Side-chain edits in a minibinder against an Acetobacteraceae carrier domain

The site on this carrier domain-containing protein from Acetobacteraceae posed a problem of mixed chemistry. Its largely helical surface placed methionine, valine, leucine and phenylalanine side chains among several carboxylates and an arginine, so a binder had to cover nonpolar surface while accommodating the charges beside it. All structures and outcomes were computational predictions, without experimental confirmation.

Target sequence: MRPSLSAIASIIRHMLCDGSLAITADTQFADLPGWDDMDLMRIVDEAECHFDVQFNLTEFDRLATVGDLLLAAVSKQVLAAA

Starting design, an 83-residue minibinder: PRDEILAEAEEFVATVDPDESPDSIRKRALHVARVRSKARVFREMRAEGLDPDKDRKERARRLEEQVKTMLAFIRPLVAAKLQ

The predicted pose of the binder on its target:
């Protein structure tokens, strides 16, 4: 699956049960309503399965915004294709 | 899986530096707990004849349970180490 902002936004809205969330690449995970560390784990696990990638610690540590997740997913797929 | 989870928690706590920030410890703990628990959940589900790639609800349920368990072990061990 090719990563896109719309795909990631769909994952987030589903996991948080809030289809009305306004999500952009600049949206910070910590600013999402009711956010906790378990939400990050759920979203990352779903993204890994959906995009068929596995993120390492450095990539996980850098995930502050939705755009960070998008870039990480794109980067991992490029490396896997190489 | 409780004994294996505890052992993995102890391995993580051994890597904690007293000068490391609490935020860094928290993020690393979540990452390690997620990676270790996901690998174990996949192994356990496959051993039971389940497909963790297809049975996503059950995978997510098991993953959350094991991550929470590992973090519950890590928290007091880190506190004891940093005293």
């Amino acid at each position: 699956m090719r990563p896109s902002l719309s795909a990631i936004a769909s994952i987030i809205r589903h996991m948080l049960c809030d289809g009305s969330l306004a999500i952009t690449a600049d949206t910070q995970f910590a600013d999402l309503p009711g956010w906790d560390d378990m939400d990050l784990m759920r979203i990352v696990d779903e993204a890994e399965c959906h995009f068929d990638v596995q993120f390492n610690l450095t990539e996980f540590d850098r995930l502050a915004t939705v755009g960070d997740l998008l870039l990480a997913a794109v980067s991992k797929q490029v490396l896997a294709a190489a | 899986p409780r004994d294996e989870i505890l052992a993995e928690a102890e391995e993580f706590v051994a890597t904690v530096d007293p000068d490391e920030s609490p935020d860094s410890i928290r993020k690393r703990a979540l990452h390690v707990a997620r990676v270790r628990s996901k690998a174990r959940v996949f192994r356990e589900m496959r051993a039971e004849g389940l497909d963790p790639d297809k049975d996503r609800k059950e995978r997510a349920r098991r993953l959350e349970e094991q991550v929470k368990t590992m973090l519950a072990f890590i928290r007091p061990l880190v506190a004891a180490k940093l005293q």

The starting design met the target through its second and third helices. A script chose the edits, and each design was compared with its parent, the best design up to that point.

Applied to the parent, Lys68→Asn was predicted to disfavor binding. Lys68, on binder helix 3, had packed against target Met38 while lying near the like charge of target Arg42. Asparagine removed that charge but only grazed the methionine. Binder Lys38 gained a hydrogen bond to the backbone of target Asp45, and binder Phe42 reached target Cys49, yet these did not compensate. The packing of the long lysine chain may have been worth more than its charge cost.

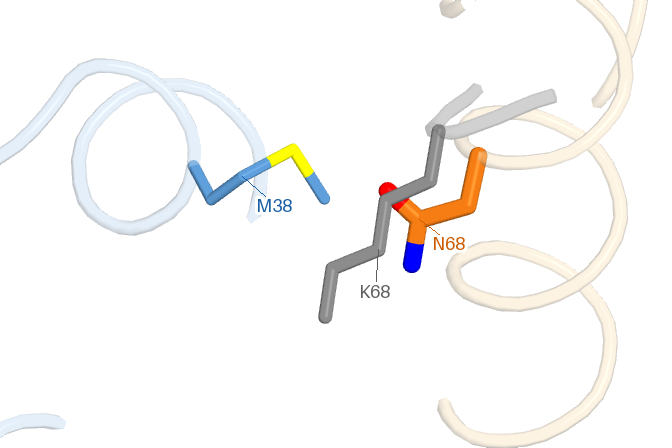
Lys68→Asn beside target Met38, with the old side chain in gray, the new one in orange and target residues in blue. Dashes in these pictures mark polar contacts in a single prediction; some don't hold up in repeat predictions, and the text doesn't count them.

Engineered into the parent, Leu30→Gln greatly loosened predicted binding. Leu30, on binder helix 2, had rested against target Asp37 and Phe60. The variant could not be placed reliably on the target, so its contacts were unknown. A polar amide was probably a poor substitute for hydrocarbon against the phenylalanine ring.

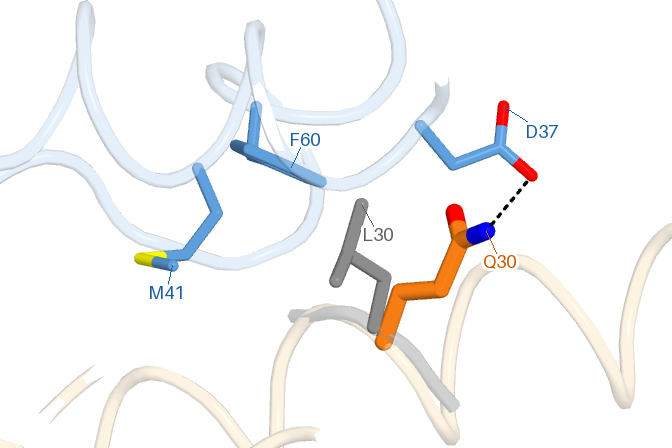
Leu30→Gln with target Asp37, Met41 and Phe60.

The Glu64→Met variant was computed to be detrimental. Glu64, on binder helix 3, had touched target Met38 and formed a salt bridge with target Arg42. Methionine packed against both and also against target Met41, but could not pair with the arginine's charge. Elsewhere, binder Lys27 met target Asp61, binder Lys68 no longer lay close to Arg42, and binder His31 lost its hydrogen bond to the backbone of target Leu57. The added packing apparently did not repay the lost polar interactions.

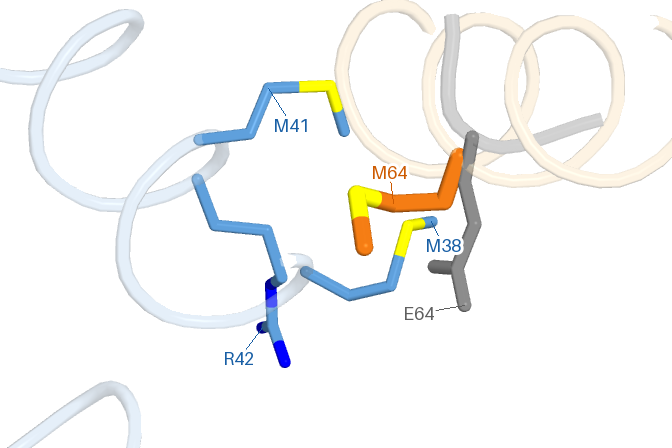
Glu64→Met with target Met38, Met41 and Arg42.

Relative to the parent, Leu30→Val seemed to disfavor complex formation in the prediction. No dependable binding geometry emerged to compare with the leucine's contacts at target Asp37 and Phe60. Valine is nonpolar, but it is shorter and less suited to a helix. Its penalty was smaller than that of glutamine, suggesting that the position needed nonpolar character as well as the shape of leucine.

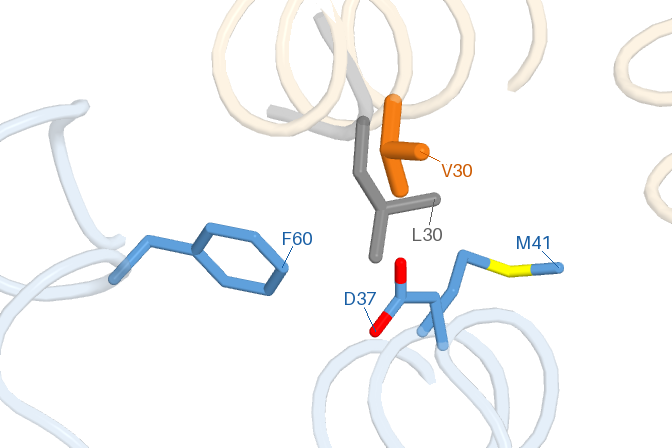
Leu30→Val with target Asp37, Met41 and Phe60.

Arg56→Lys, on binder helix 3, was expected to disfavor binding. Arginine had formed a salt bridge with target Glu46, whereas lysine made no persistent contact with the target. The charge was unchanged, so the longer reach and broader hydrogen-bonding group of arginine were probably what had sustained the pair.

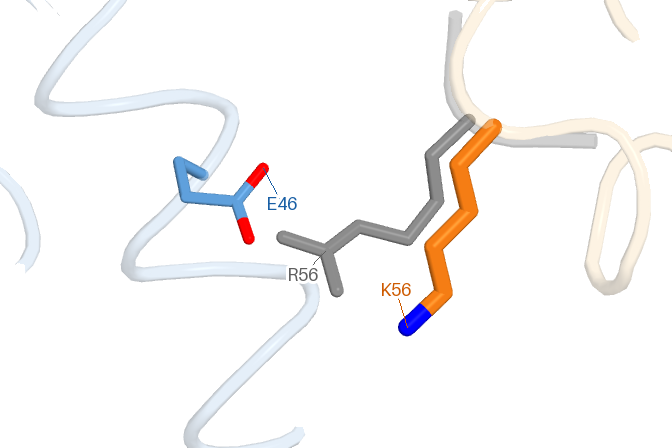
Arg56→Lys with target Glu46.

For Leu63→Arg, the predicted binding outlook was negative. Leu63, on binder helix 3, had packed against target Met41 and Asp45. Arginine stayed against Asp45 and formed a salt bridge with it, but gave up Met41. Binder Arg34 also paired with Asp45, while binder Lys38 lost its bridge to that residue. The edit thus appeared to trade nonpolar packing for competition around a carboxylate that already had partners.

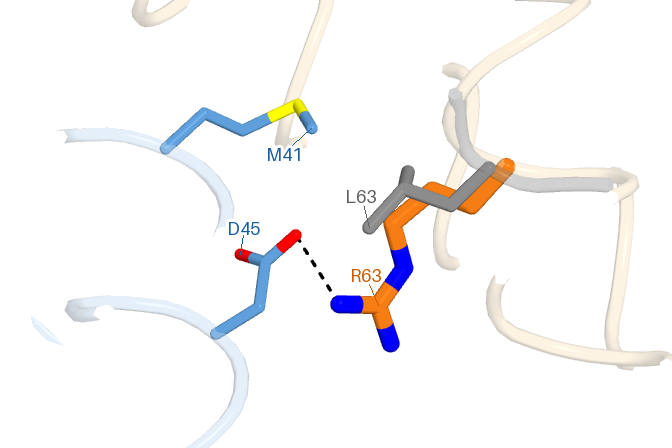
Leu63→Arg with target Met41 and Asp45.

Introduced into the parent, Lys38→Arg was modelled as disfavoring binding. Lys38, on binder helix 2, had bridged target Asp45 and Glu48. The arginine variant had no well-defined position on the target, so the contacts offered no explanation, although positive charge alone was evidently not enough.

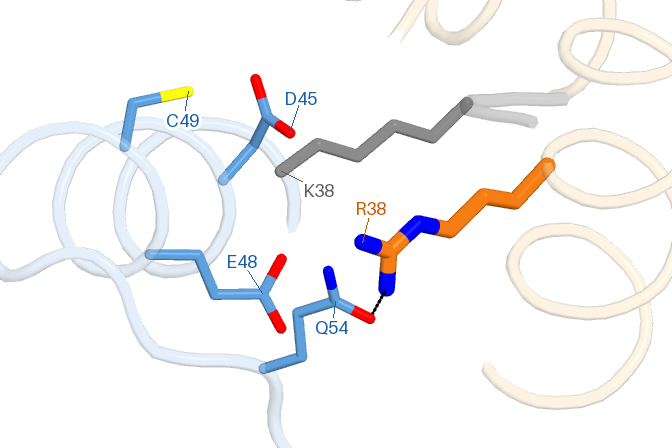
Lys38→Arg with target Asp45, Glu48, Cys49 and Gln54.

Built into the parent, Arg34→Pro loosened computed binding by a large margin. Arg34, on binder helix 2, had lain across target Met41 and Val44 and formed a salt bridge with target Glu48. The arrangement of the variant complex was uncertain. Proline lacks the backbone NH that a helix uses for hydrogen bonding, and it probably distorted the helix that carried much of the interface.

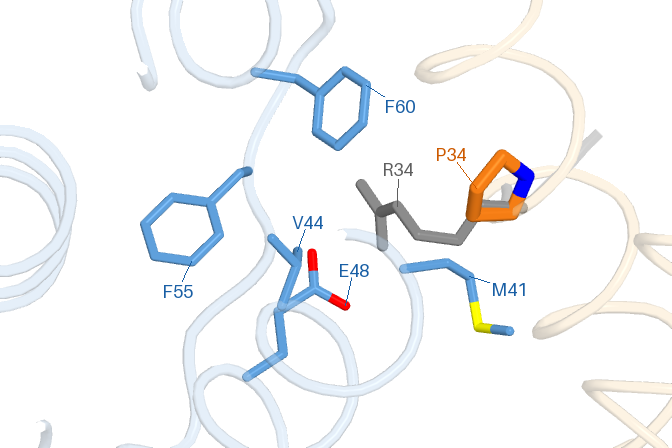
Arg34→Pro, laid onto the earlier design's pose, with target Met41, Val44, Glu48, Phe55 and Phe60.

The Arg26→Glu variant was predicted to be detrimental. Arg26, on binder helix 2, had formed a salt bridge with target Asp37. The variant's placement was too uncertain to assign contacts, but reversing the charge would be expected to turn that attraction into repulsion.

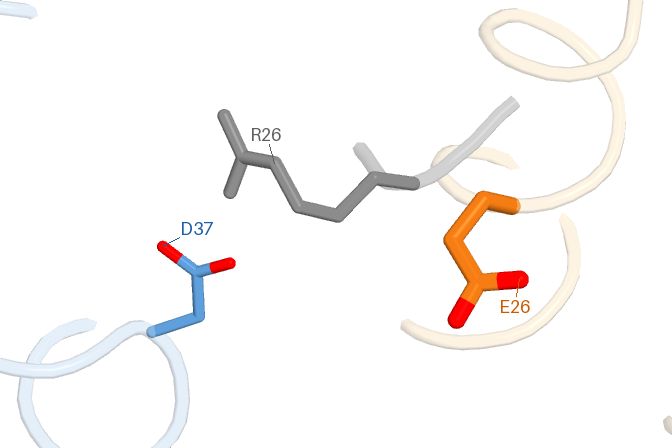
Arg26→Glu with target Asp37.

Relative to the parent, His31→Ser seemed to leave predicted complex formation about the same. His31, on binder helix 2, had packed against target Asn56, Leu57 and Phe60 and hydrogen-bonded to the Leu57 backbone. Serine kept the hydrogen bond and the Phe60 contact. Binder Val35 took over from binder Arg28 against Leu57, and binder Arg34 left target Val44 for Phe60 and a hydrogen bond to the backbone of target Phe55. Binder Lys38 lost its bridge to target Asp45. These gains and losses appeared to cancel, and the starting design remained the parent.

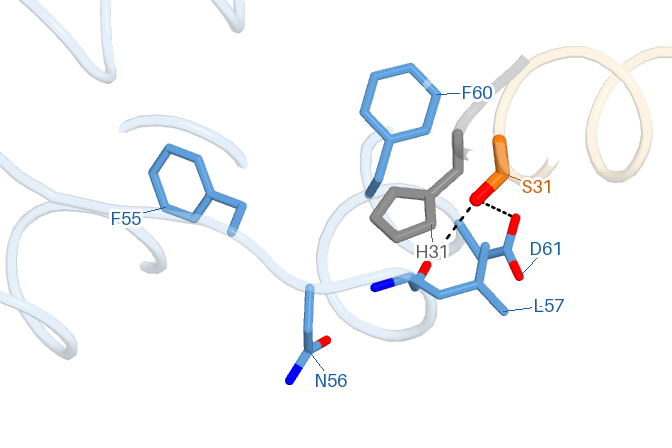
His31→Ser with target Phe55, Asn56, Leu57, Phe60 and Asp61.

Arg34→Leu, within the binder's interface, strongly favored predicted binding. Leucine kept the packing against target Met41 and Val44 and gave up the salt bridge with target Glu48. The hydrogen bond from binder His31 moved from the backbone of target Leu57 to that of Phe55. A compact, helix-friendly hydrocarbon probably suited this nonpolar patch better than a flexible charged chain, and Glu48 still had binder Lys38 as a partner. This design became the parent.

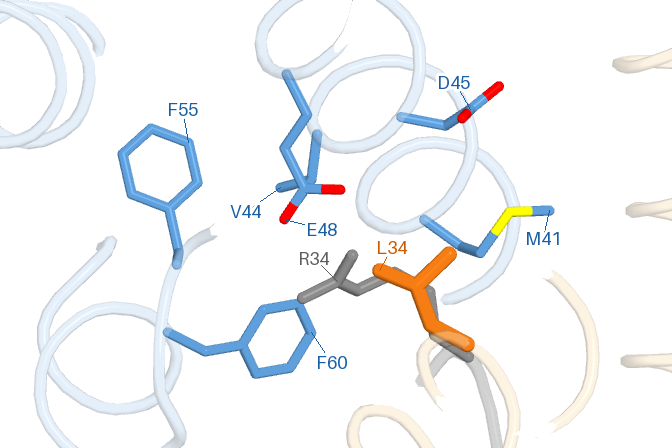
Arg34→Leu with target Met41, Val44, Asp45, Glu48, Phe55 and Phe60.

For Glu64→Asp, the computed binding outlook was positive. The shorter acid no longer touched target Met38 but retained the salt bridge with target Arg42. Together with the methionine result, this suggested that charge mattered more than packing at this position. Aspartate may have held the pair with less flexibility to lose, though the contacts alone did not explain the gain. The edit was carried forward alongside Leu34.

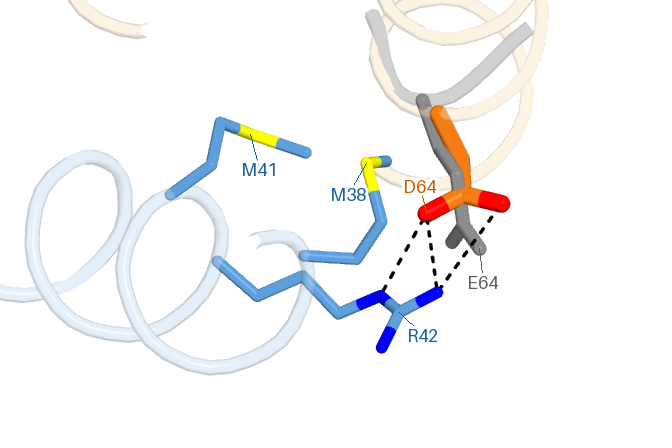
Glu64→Asp with target Met38, Met41 and Arg42.

Applied to the parent, Leu34→Tyr was predicted to disfavor binding strongly. Tyrosine kept the leucine's contacts with target Met41 and Val44, extended to target Asp45 and Glu48, and hydrogen-bonded to Glu48. However, binder Lys27, His31 and Lys38 lost their hydrogen bonds to the backbone of target Asp61, Phe55 and Asp45, respectively. The bulky ring probably kept helix 2 from seating closely, gaining local contacts at the expense of its neighbors.

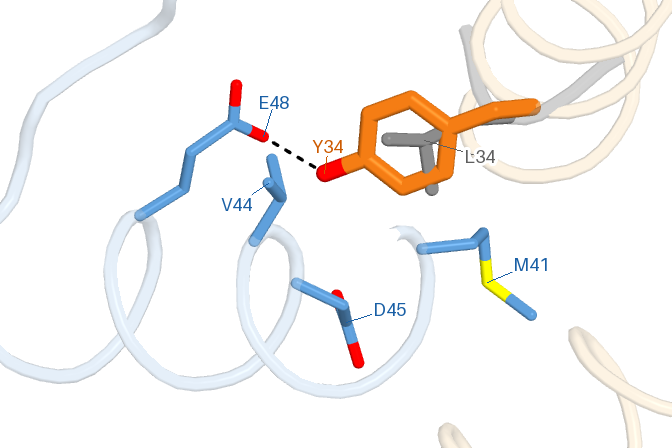
Leu34→Tyr with target Met41, Val44, Asp45 and Glu48.

Engineered into the parent, which now carried Leu34 and Asp64, Lys38→Arg greatly loosened modelled binding. Arginine preserved the salt bridges with target Asp45 and Glu48 but lost the lysine's packing against Asp45 and its hydrogen bond to that residue's backbone. With arginine unfavorable in both backgrounds, the smaller amino group of lysine appeared to fit this acidic site better.

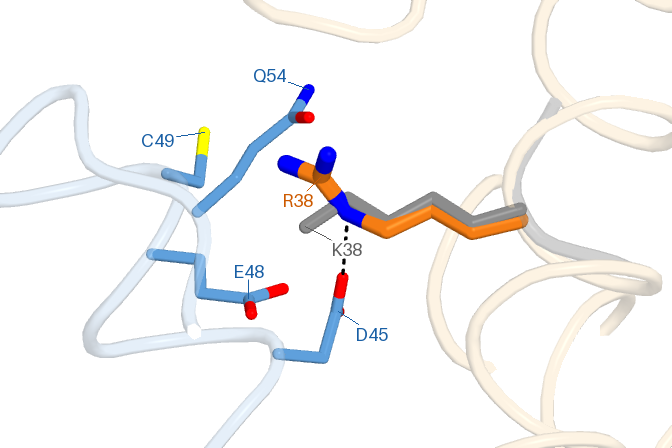
Lys38→Arg with target Asp45, Glu48, Cys49 and Gln54.

The Lys38→Pro variant was computed to be highly detrimental. It yielded no trustworthy model of the complex. Proline could not supply the lysine's salt bridges to target Asp45 and Glu48 or its hydrogen bond, and it probably disturbed binder helix 2 as well.

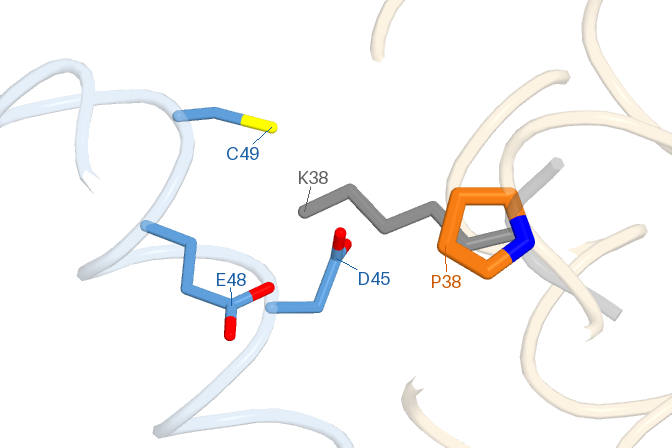
Lys38→Pro, laid onto the earlier design's pose, with target Asp45, Glu48 and Cys49.

Relative to the parent, Asp64→Pro seemed to disfavor complex formation strongly in the prediction. How this variant would sit on the target remained unresolved. Like methionine, proline removed the charge that paired with target Arg42, and its larger penalty may have reflected added strain in binder helix 3.

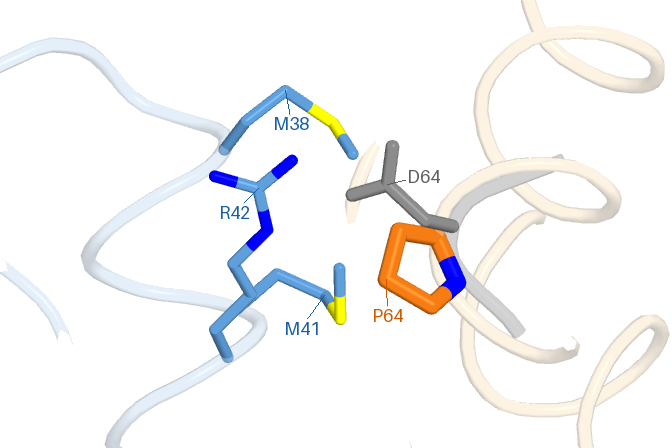
Asp64→Pro with target Met38, Met41 and Arg42.

The best design overall carried Arg34→Leu and Glu64→Asp. It was predicted to bind far better than the starting design, and its interface was modelled with confidence.

Final design: PRDEILAEAEEFVATVDPDESPDSIRKRALHVALVRSKARVFREMRAEGLDPDKDRKERARRLDEQVKTMLAFIRPLVAAKLQ

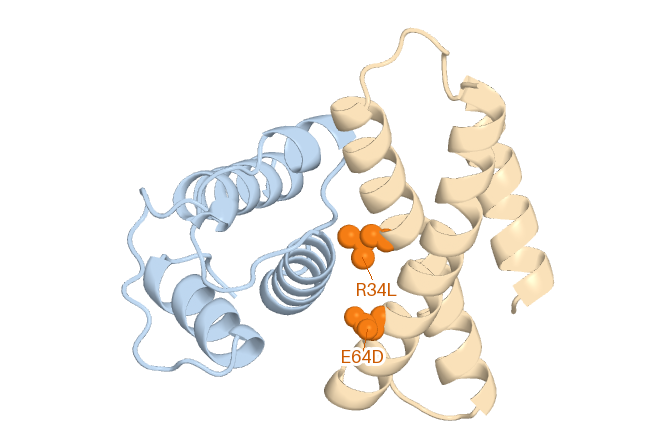
The final complex, with the target in pale blue, the binder in pale orange and the side chains that differ from the start as orange spheres.

Taken together, the predictions favored a nonpolar center bordered by well-matched charges. Leucine was the preferred side chain among those tried at binder positions 30, 34 and 63, where it covered target Phe60, Met41 and Val44. Binder Val67 and the long chain of Lys68 covered target Met38. Around this center, the predictions favored arginine at binder position 26 for target Asp37, arginine at 56 for Glu46, lysine at 38 for Asp45 and Glu48, and a short acid at 64 for Arg42. Binder Arg59 also bridged Asp45 and Glu46 but was not varied, and position 31 accepted either histidine or serine.

The predictions disfavored proline in the contact helices, polar or charged replacements for the central leucines, a shorter side chain at 30 or 68, an aromatic ring at 34, and the removal or reversal of the paired charges at 26, 38 and 64. Lysine and arginine were not interchangeable at 38 or 56, and extra contacts at one position did not help when neighboring interactions were lost.